Shaping a minibinder against a bacterial glutathione peroxidase

Our target is a protein from Betaproteobacteria listed as a glutathione peroxidase, possibly just one domain of it: MTDTPARPEMPDRLSTDPRSPHHVRAIFEHDIGIRFNGKDRGDVAEYCISEGWIRVPAGKTVDRKGQPLLIKLKGTVEAYYR

Our starting point is this 93-residue minibinder: SKEYSIDFLRSLKENGVSIDIGAEVASQMSIKQLRKLAKEREVFSFLGRAAAQSDKVSKSTLIALIEVANEADIDDEELLLKIADQAAKNGND

Structure prediction before any mutation:
Amino acid sequence: MTDTPARPEMPDRLSTDPRSPHHVRAIFEHDIGIRFNGKDRGDVAEYCISEGWIRVPAGKTVDRKGQPLLIKLKGTVEAYYR
Amino acid sequence: SKEYSIDFLRSLKENGVSIDIGAEVASQMSIKQLRKLAKEREVFSFLGRAAAQSDKVSKSTLIALIEVANEADIDDEELLLKIADQAAKNGND
Repeated sequence: MTDTPARPEMPDRLSTDPRSPHHVRAIFEHDIGIRFNGKDRGDVAEYCISEGWIRVPAGKTVDRKGQPLLIKLKGTVEAYYR
Repeated sequence: SKEYSIDFLRSLKENGVSIDIGAEVASQMSIKQLRKLAKEREVFSFLGRAAAQSDKVSKSTLIALIEVANEADIDDEELLLKIADQAAKNGND
């Protein structure tokens, strides 16, 4: 007999943008945390564990298409359910 | 756009030329030139700091600096936030 998981495992890459192929709606139905270099950050728009980066908004600035401008920071990423 | 040698750009950084000169140089560079410059991270960062202090550098140039930095893994958060703040203030060409 196999269990169907009620909550997916945290993926290697995840985006808060619903238009991204890396968006997984089921995960955002839960309270999640992202640690970057051992510290929690609440401003993470996207992460990738295997490549070791997060993308965070650059203040209020928008890109050429009017979307939040993101900066990429390299380091150790941990993603978890709270 | 103008083509600047890496040696020239490095000399600007090392000789401490004015912010206005650094900002003008950044404004003249194409995205292809910025990508090449990003291989010289300290020179790139110098031009980024100069551009971030100028109300004469276009919003498009400031955004391009951030996009190139992201591609090149130049991830000095304080610098990039300053460039982005200036981009929010400055107009397009």

The site on the target combines strand residues, including L70 through K74, with loop residues R41, A58 through R64, and L69. It mixes hydrophobic patches with several positive charges, and the binder meets it with helices 5 and 6 and the loop between them. All structures and outcomes here are computed, and none has been tested at the bench. We compare each design with the working design, meaning the best so far.

We begin with D73E, D85Q and A87L. Binder D73 forms a salt bridge with target K72 and rests against K74, while D85 and A87 only graze target T61. Note that these substitutions greatly weaken predicted affinity. No reliable pose emerges. The longer glutamate may misplace the charge, but any of the three could be responsible.

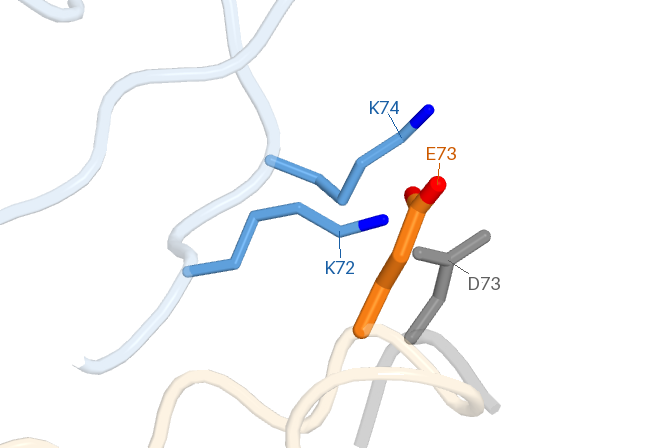
D73E overlaid on the earlier pose near target K72 and K74, with the old side chain gray, the new one orange and target residues blue. These views use one predicted model apiece and draw its polar contacts as dashes; some don't hold up in repeat predictions, and the text doesn't count them.

Next come N70L, D73Y and L81Q. Binder N70 hydrogen-bonds to the backbone of target L70 and K72, D73 pairs with target K72, and L81 lies against target A58 and I71. Predicted affinity afterward is sharply reduced, and the binder cannot be placed with confidence. Each substitution removes something plausibly useful: a hydrogen-bonding amide, a negative charge and a hydrophobic surface.

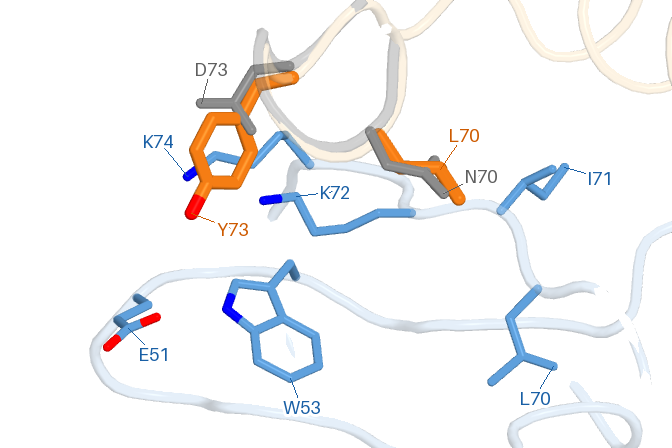
N70L and D73Y overlaid on the earlier pose, with target L70, I71, K72 and K74.

Now take I66F, D73Q and D75E. Binder I66 touches target L69, D73 pairs with target K72, and D75 meets target L73 and the K74 backbone. The prediction flags a large loss of affinity. F66 spreads across target A58, L69, L70 and I71, and E75 bridges to target K74, but Q73 loses steady contact and binder E67 lets go of target R64. The ring may disturb the seating of helix 5, so extra contact need not mean better fit.

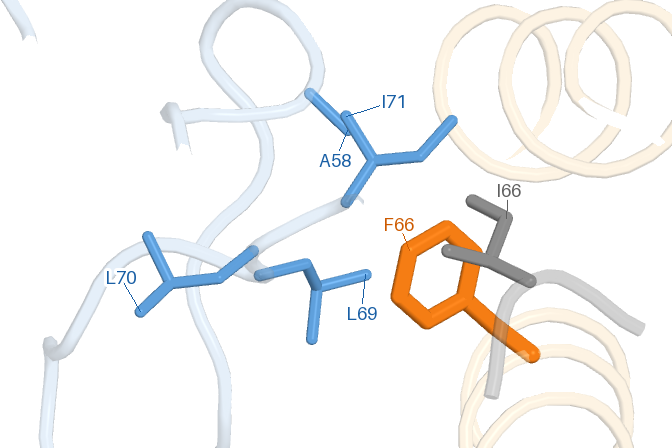
I66F beside target A58, L69, L70 and I71.

S60D, I63V and I66V all fall on helix 5. The backbone of binder S60 hydrogen-bonds to target R64, I63 rests on target D63 and L69, and I66 also touches L69. Binding is predicted to be stronger. The valines keep those partners and D60 lies against target R64, although the backbone of binder N70 loses its bond to target K72. Smaller side chains may seat the helix better, or the acid may suit the nearby arginine. We carry all three into the working design.

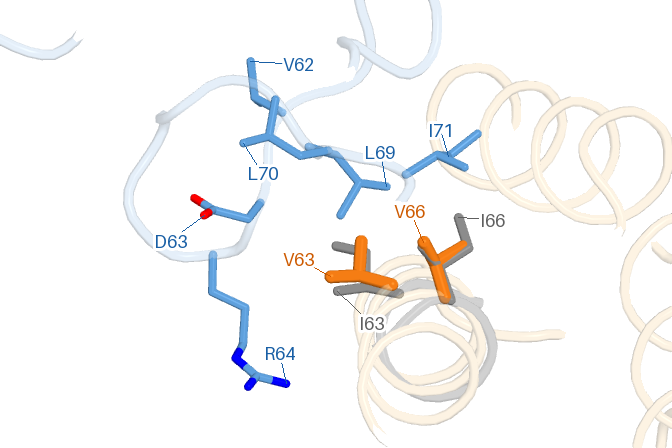
I63V and I66V near target D63, R64 and L69.

Consider K59M, N70F and A88Q. Binder K59 hydrogen-bonds to the backbone of target V62, N70 to that of target L70 and K72, and A88 touches target T61. Together the substitutions greatly weaken modelled affinity. M59 and Q88 make only glancing contact, and F70 lies on target R55, I71 and K72. Neither methionine nor phenylalanine can supply the old side-chain hydrogen bonds, a likely cost.

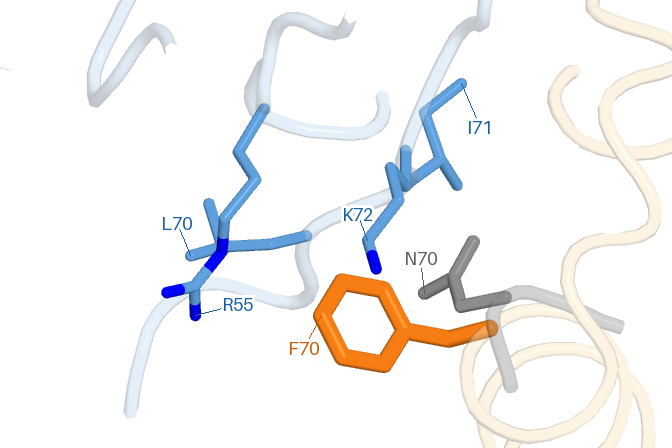
N70F with target R55, L70, I71 and K72.

We turn to V63I, V66L and L81M. Both binder valines touch target L69, V63 also meets target D63, and L81 covers target A58 and I71. Computed affinity falls steeply. I63 now hardly reaches target L69, while L66 and M81 keep their partners and binder D60 even gains a salt bridge to target R64. Shape probably matters here, since every replacement is still hydrophobic.

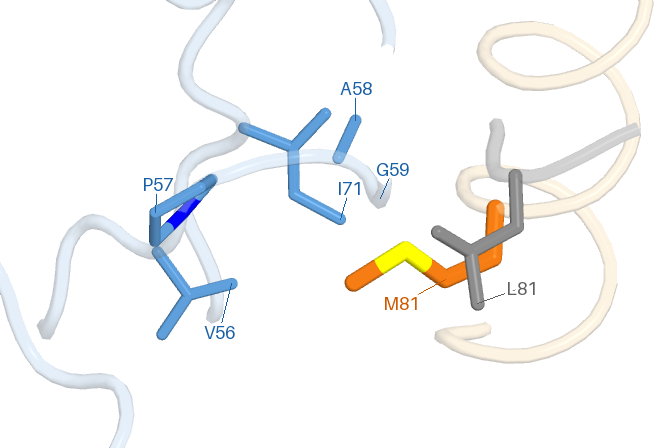
L81M beside target P57, A58, G59 and I71.

Then we have D75Y, L81V and A87E. Binder D75 touches target L73 and K74 and bonds to the K74 backbone, L81 sits on target A58 and I71, and A87 skims target T61. The model points to a major loss of affinity and gives no dependable pose. Tyrosine may be too large for the loop position, and valine may fall short of the hydrophobic patch.

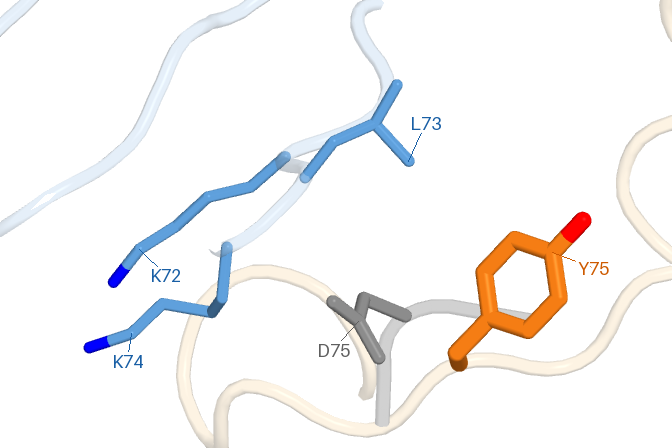
D75Y overlaid on the earlier pose, with target K72, L73 and K74.

The next design has V63Y, N70R and E77D. Binder V63 contacts target D63 and L69, N70 bonds to the target strand's backbone, and E77 pairs with target R41 while touching L73. Predicted binding is far weaker, with no trustworthy pose. Possible causes include crowding by the tyrosine, an arginine placed near target K72, and an acid too short for target R41.

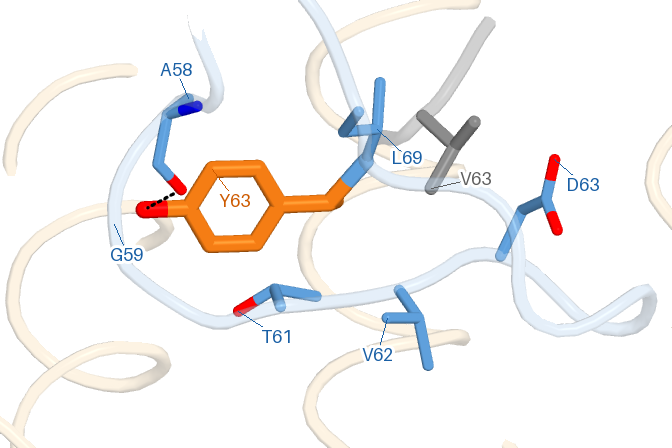
V63Y near target T61, V62, D63 and L69.

Now for V66P, E67Y and A87S. Binder V66 rests on target L69, E67 pairs with target R64 but sits near the like charge of target D63, and A87 grazes target T61. These substitutions severely weaken predicted affinity, leaving the pose uncertain. Proline lacks the backbone NH that a helix relies on, so it may distort helix 5, and tyrosine cannot form the salt bridge.

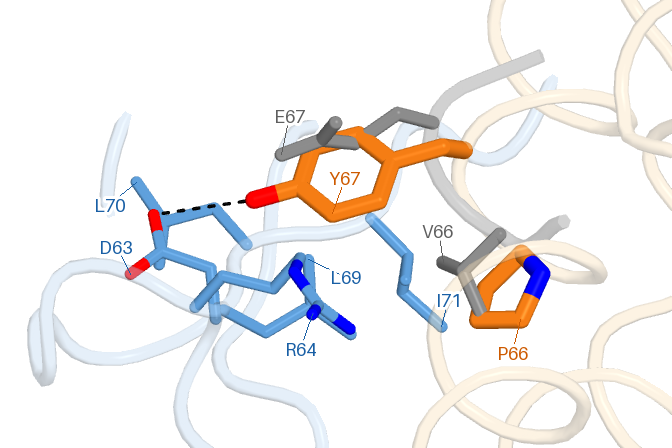
V66P and E67Y near target D63, R64 and L69.

I6V and S11E lie in the binder's helix 1, and D93Q at its C-terminus. None of the old residues holds steady contact with the target. Predicted affinity is essentially unchanged. The new residues stay out of contact too, which probably explains the result, and we keep the working design as it is.

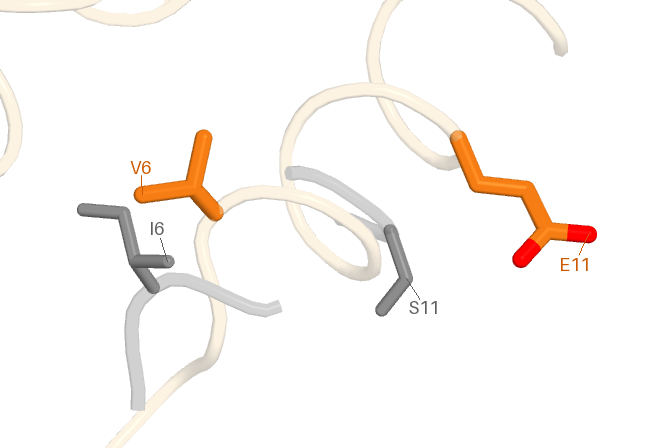
I6V and S11E, with no target residue close enough to draw.

Next are N70W, L80Y and A84I. Binder N70 bonds to the target strand, L80 touches target I71, and A84 lies against target T61, bonding to it through its own backbone. The prediction signals a large drop in affinity, and no convincing pose is found. All three replacements are bulkier and could hold the surfaces apart, while tryptophan also gives up the amide.

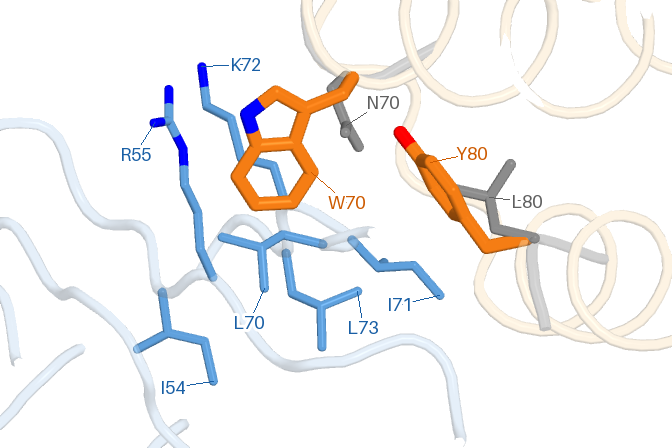
N70W and L80Y overlaid on the earlier pose, with target R55, L70, I71, K72 and L73.

Take V17A, A88Y and D93Q. Binder V17 and D93 have no steady target partner, and A88 touches target T61. Binding is expected to be stronger. Y88 reaches both K60 and T61 of the target, and binder D60 gains a salt bridge with target R64, though A84 no longer nestles against T61. The ring covering more of the target loop is the likeliest reason, since A17 and Q93 stay out of contact, but it is not tested alone. All three join the working design.

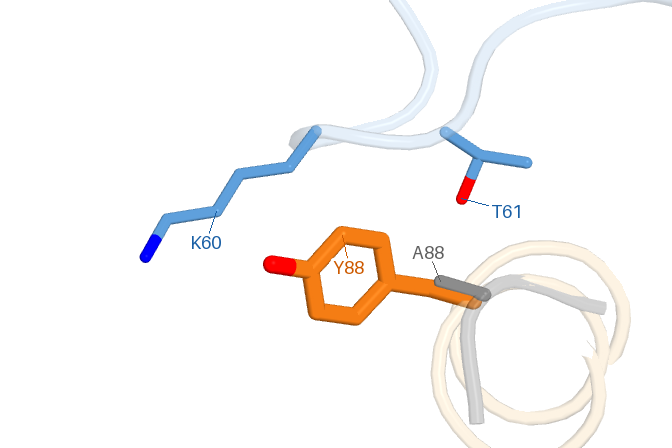
A88Y beside target K60 and T61.

We move to V63A, L80I and L81M. Binder V63 meets target D63 and L69, both leucines touch target I71, and L81 also reaches target A58. Note that predicted affinity weakens greatly. A63 scarcely reaches target L69, and binder D60 loses its bridge to target R64, while I80 and M81 keep their partners. Alanine may be too small to support this end of helix 5, although L81M has also accompanied an earlier loss.

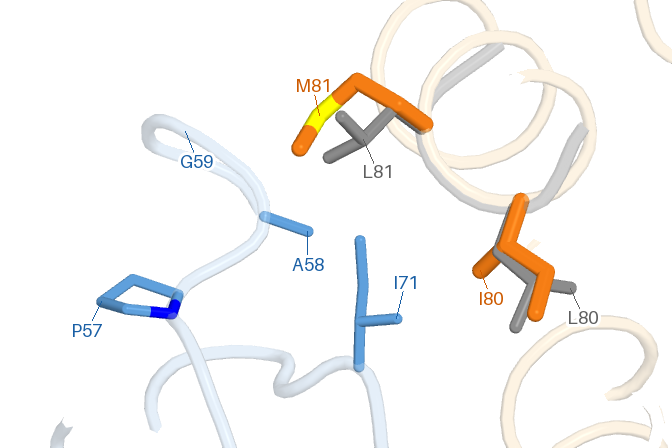
L81M and L80I near target A58 and I71.

Another design combines V63A, E77V and L80F. Binder V63 rests on target D63 and L69, E77 pairs with target R41, and L80 touches target I71. Modelled affinity is much reduced, and the binder finds no clear placement. Valine cannot balance the arginine's charge, which may compound a gap left by alanine.

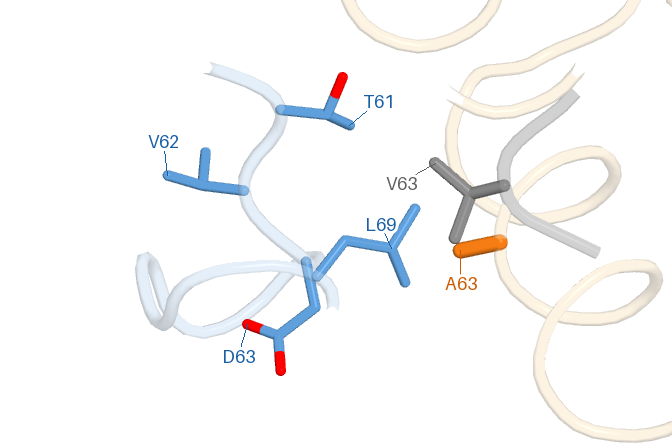
V63A with target T61, V62, D63 and L69.

Now consider D60W, D75Q and L80Y. Binder D60 pairs with target R64, D75 holds target L73 and K74, and L80 lies on target I71. The model flags a loss of affinity, though a more moderate one. W60 leans on target D63 and R64, Q75 keeps the bond to the target K74 backbone, and Y80 still meets target I71. Binder D73 switches from target K72 to K74, and K59 releases target V62. Removing two acids beside a positive surface may explain the decline.

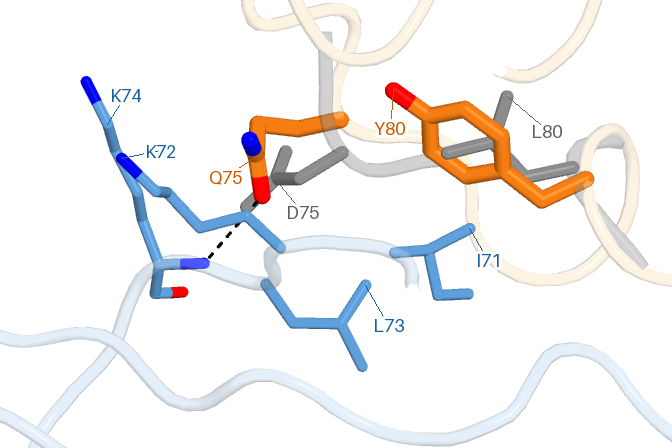
D75Q and L80Y with target I71, K72, L73 and K74.

Then come E77D, L80Y and Y88F. Binder E77 pairs with target R41, L80 touches target I71, and Y88 covers target K60 and T61. Computed binding is far weaker. D77 no longer bridges to target R41, F88 keeps only target K60, and Y80 stays on target I71. Binder D60 and D75 also lose their bonds to target R64 and K74. Since L80Y just appeared in a milder loss, suspicion falls on the shortened acid or the missing hydroxyl.

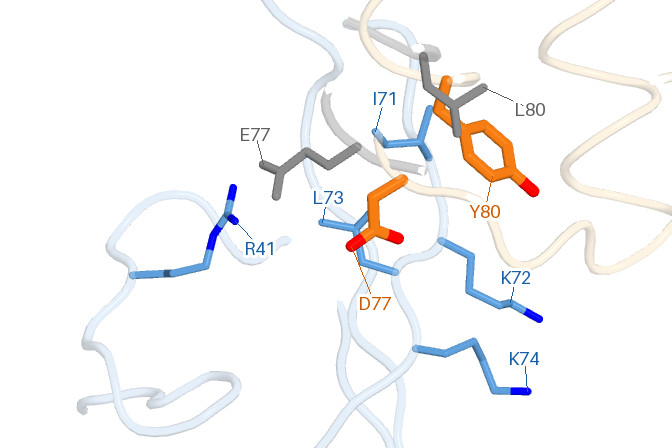
E77D and L80Y near target R41, I71 and L73.

We next see V63I, E77K and L80Y. Binder V63 contacts target D63 and L69, E77 bridges to target R41, and L80 meets target I71. The substitutions drastically weaken predicted affinity, and no credible pose results. Lysine puts a positive charge where an acid faced the arginine, so repulsion is a plausible contributor.

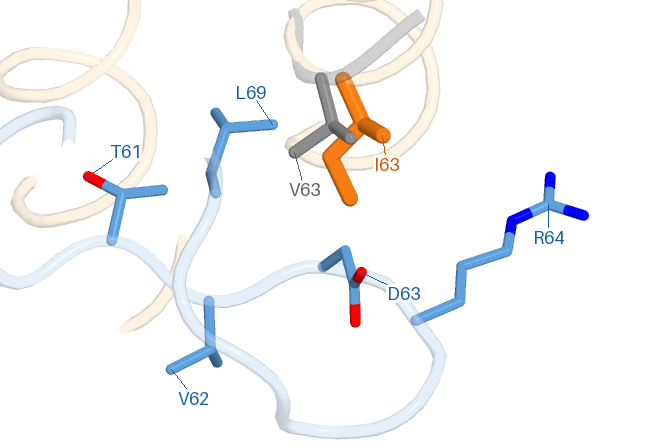
V63I overlaid on the earlier pose, with target D63, R64 and L69.

Now take N70S, E77A and A84E. Binder N70 bonds to the target strand, E77 pairs with target R41, and the A84 backbone bonds to target T61. Predicted affinity is greatly reduced. E84 makes extensive contact with the target loop, including hydrogen bonds to K60 and T61. But S70 merely brushes target R55, A77 merely brushes target L73, and binder D60 and D75 lose their bonds to target R64 and K74. The new loop contacts apparently cannot make up for those losses.

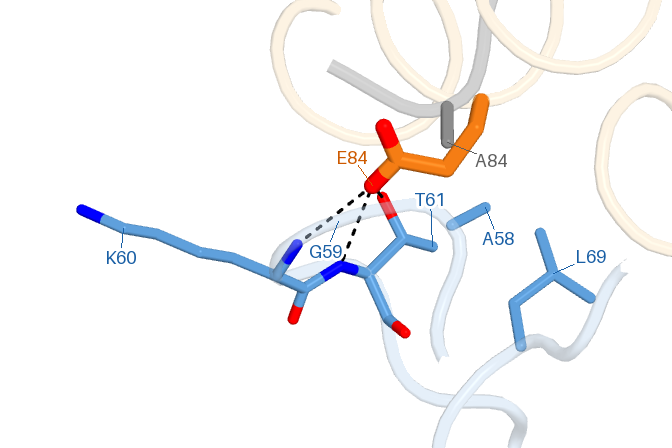
A84E with target A58, G59, K60, T61 and L69.

The best design overall carries V17A, S60D, I63V, I66V, A88Y and D93Q. Its modelled interface is confident, and it is predicted to bind far better than the start: SKEYSIDFLRSLKENGASIDIGAEVASQMSIKQLRKLAKEREVFSFLGRAAAQSDKVSKDTLVALVEVANEADIDDEELLLKIADQAYKNGNQ

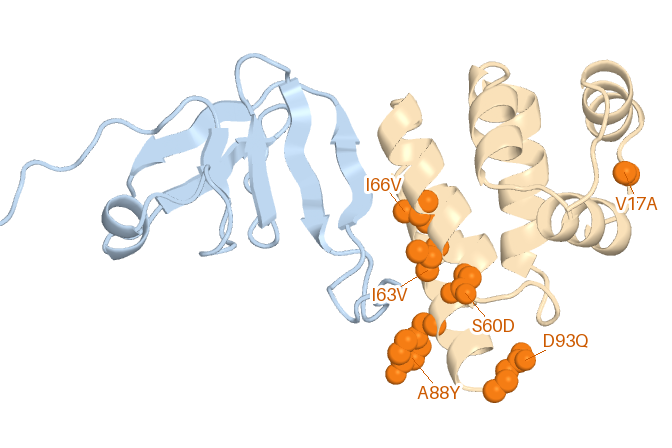
The final complex, with the target pale blue, the binder pale orange and side chains that differ from the start as orange spheres.

So what does this target want? Because substitutions always come in groups, these preferences are inferences. The predictions favor asparagine at binder position 70, bonding to the exposed backbone of target L70 and K72. Around it they favor acids of the right reach: binder D60 for target R64, D73 for target K72, D75 at the target K74 backbone, and E77 for target R41.

They also favor valines at binder positions 63 and 66 against target L69, and leucines at 80 and 81 against target I71. Along the target loop, they favor binder K59 at the backbone of V62, a small A84 beside T61, and Y88 over K60 and T61.

What they advise against is replacing the asparagine, shortening or neutralizing E77 or reversing its charge, putting proline in helix 5, and crowding the middle of the interface with rings. The one ring that is carried forward sits at the edge, and added contacts elsewhere do not appear to repay the loss of the polar anchors.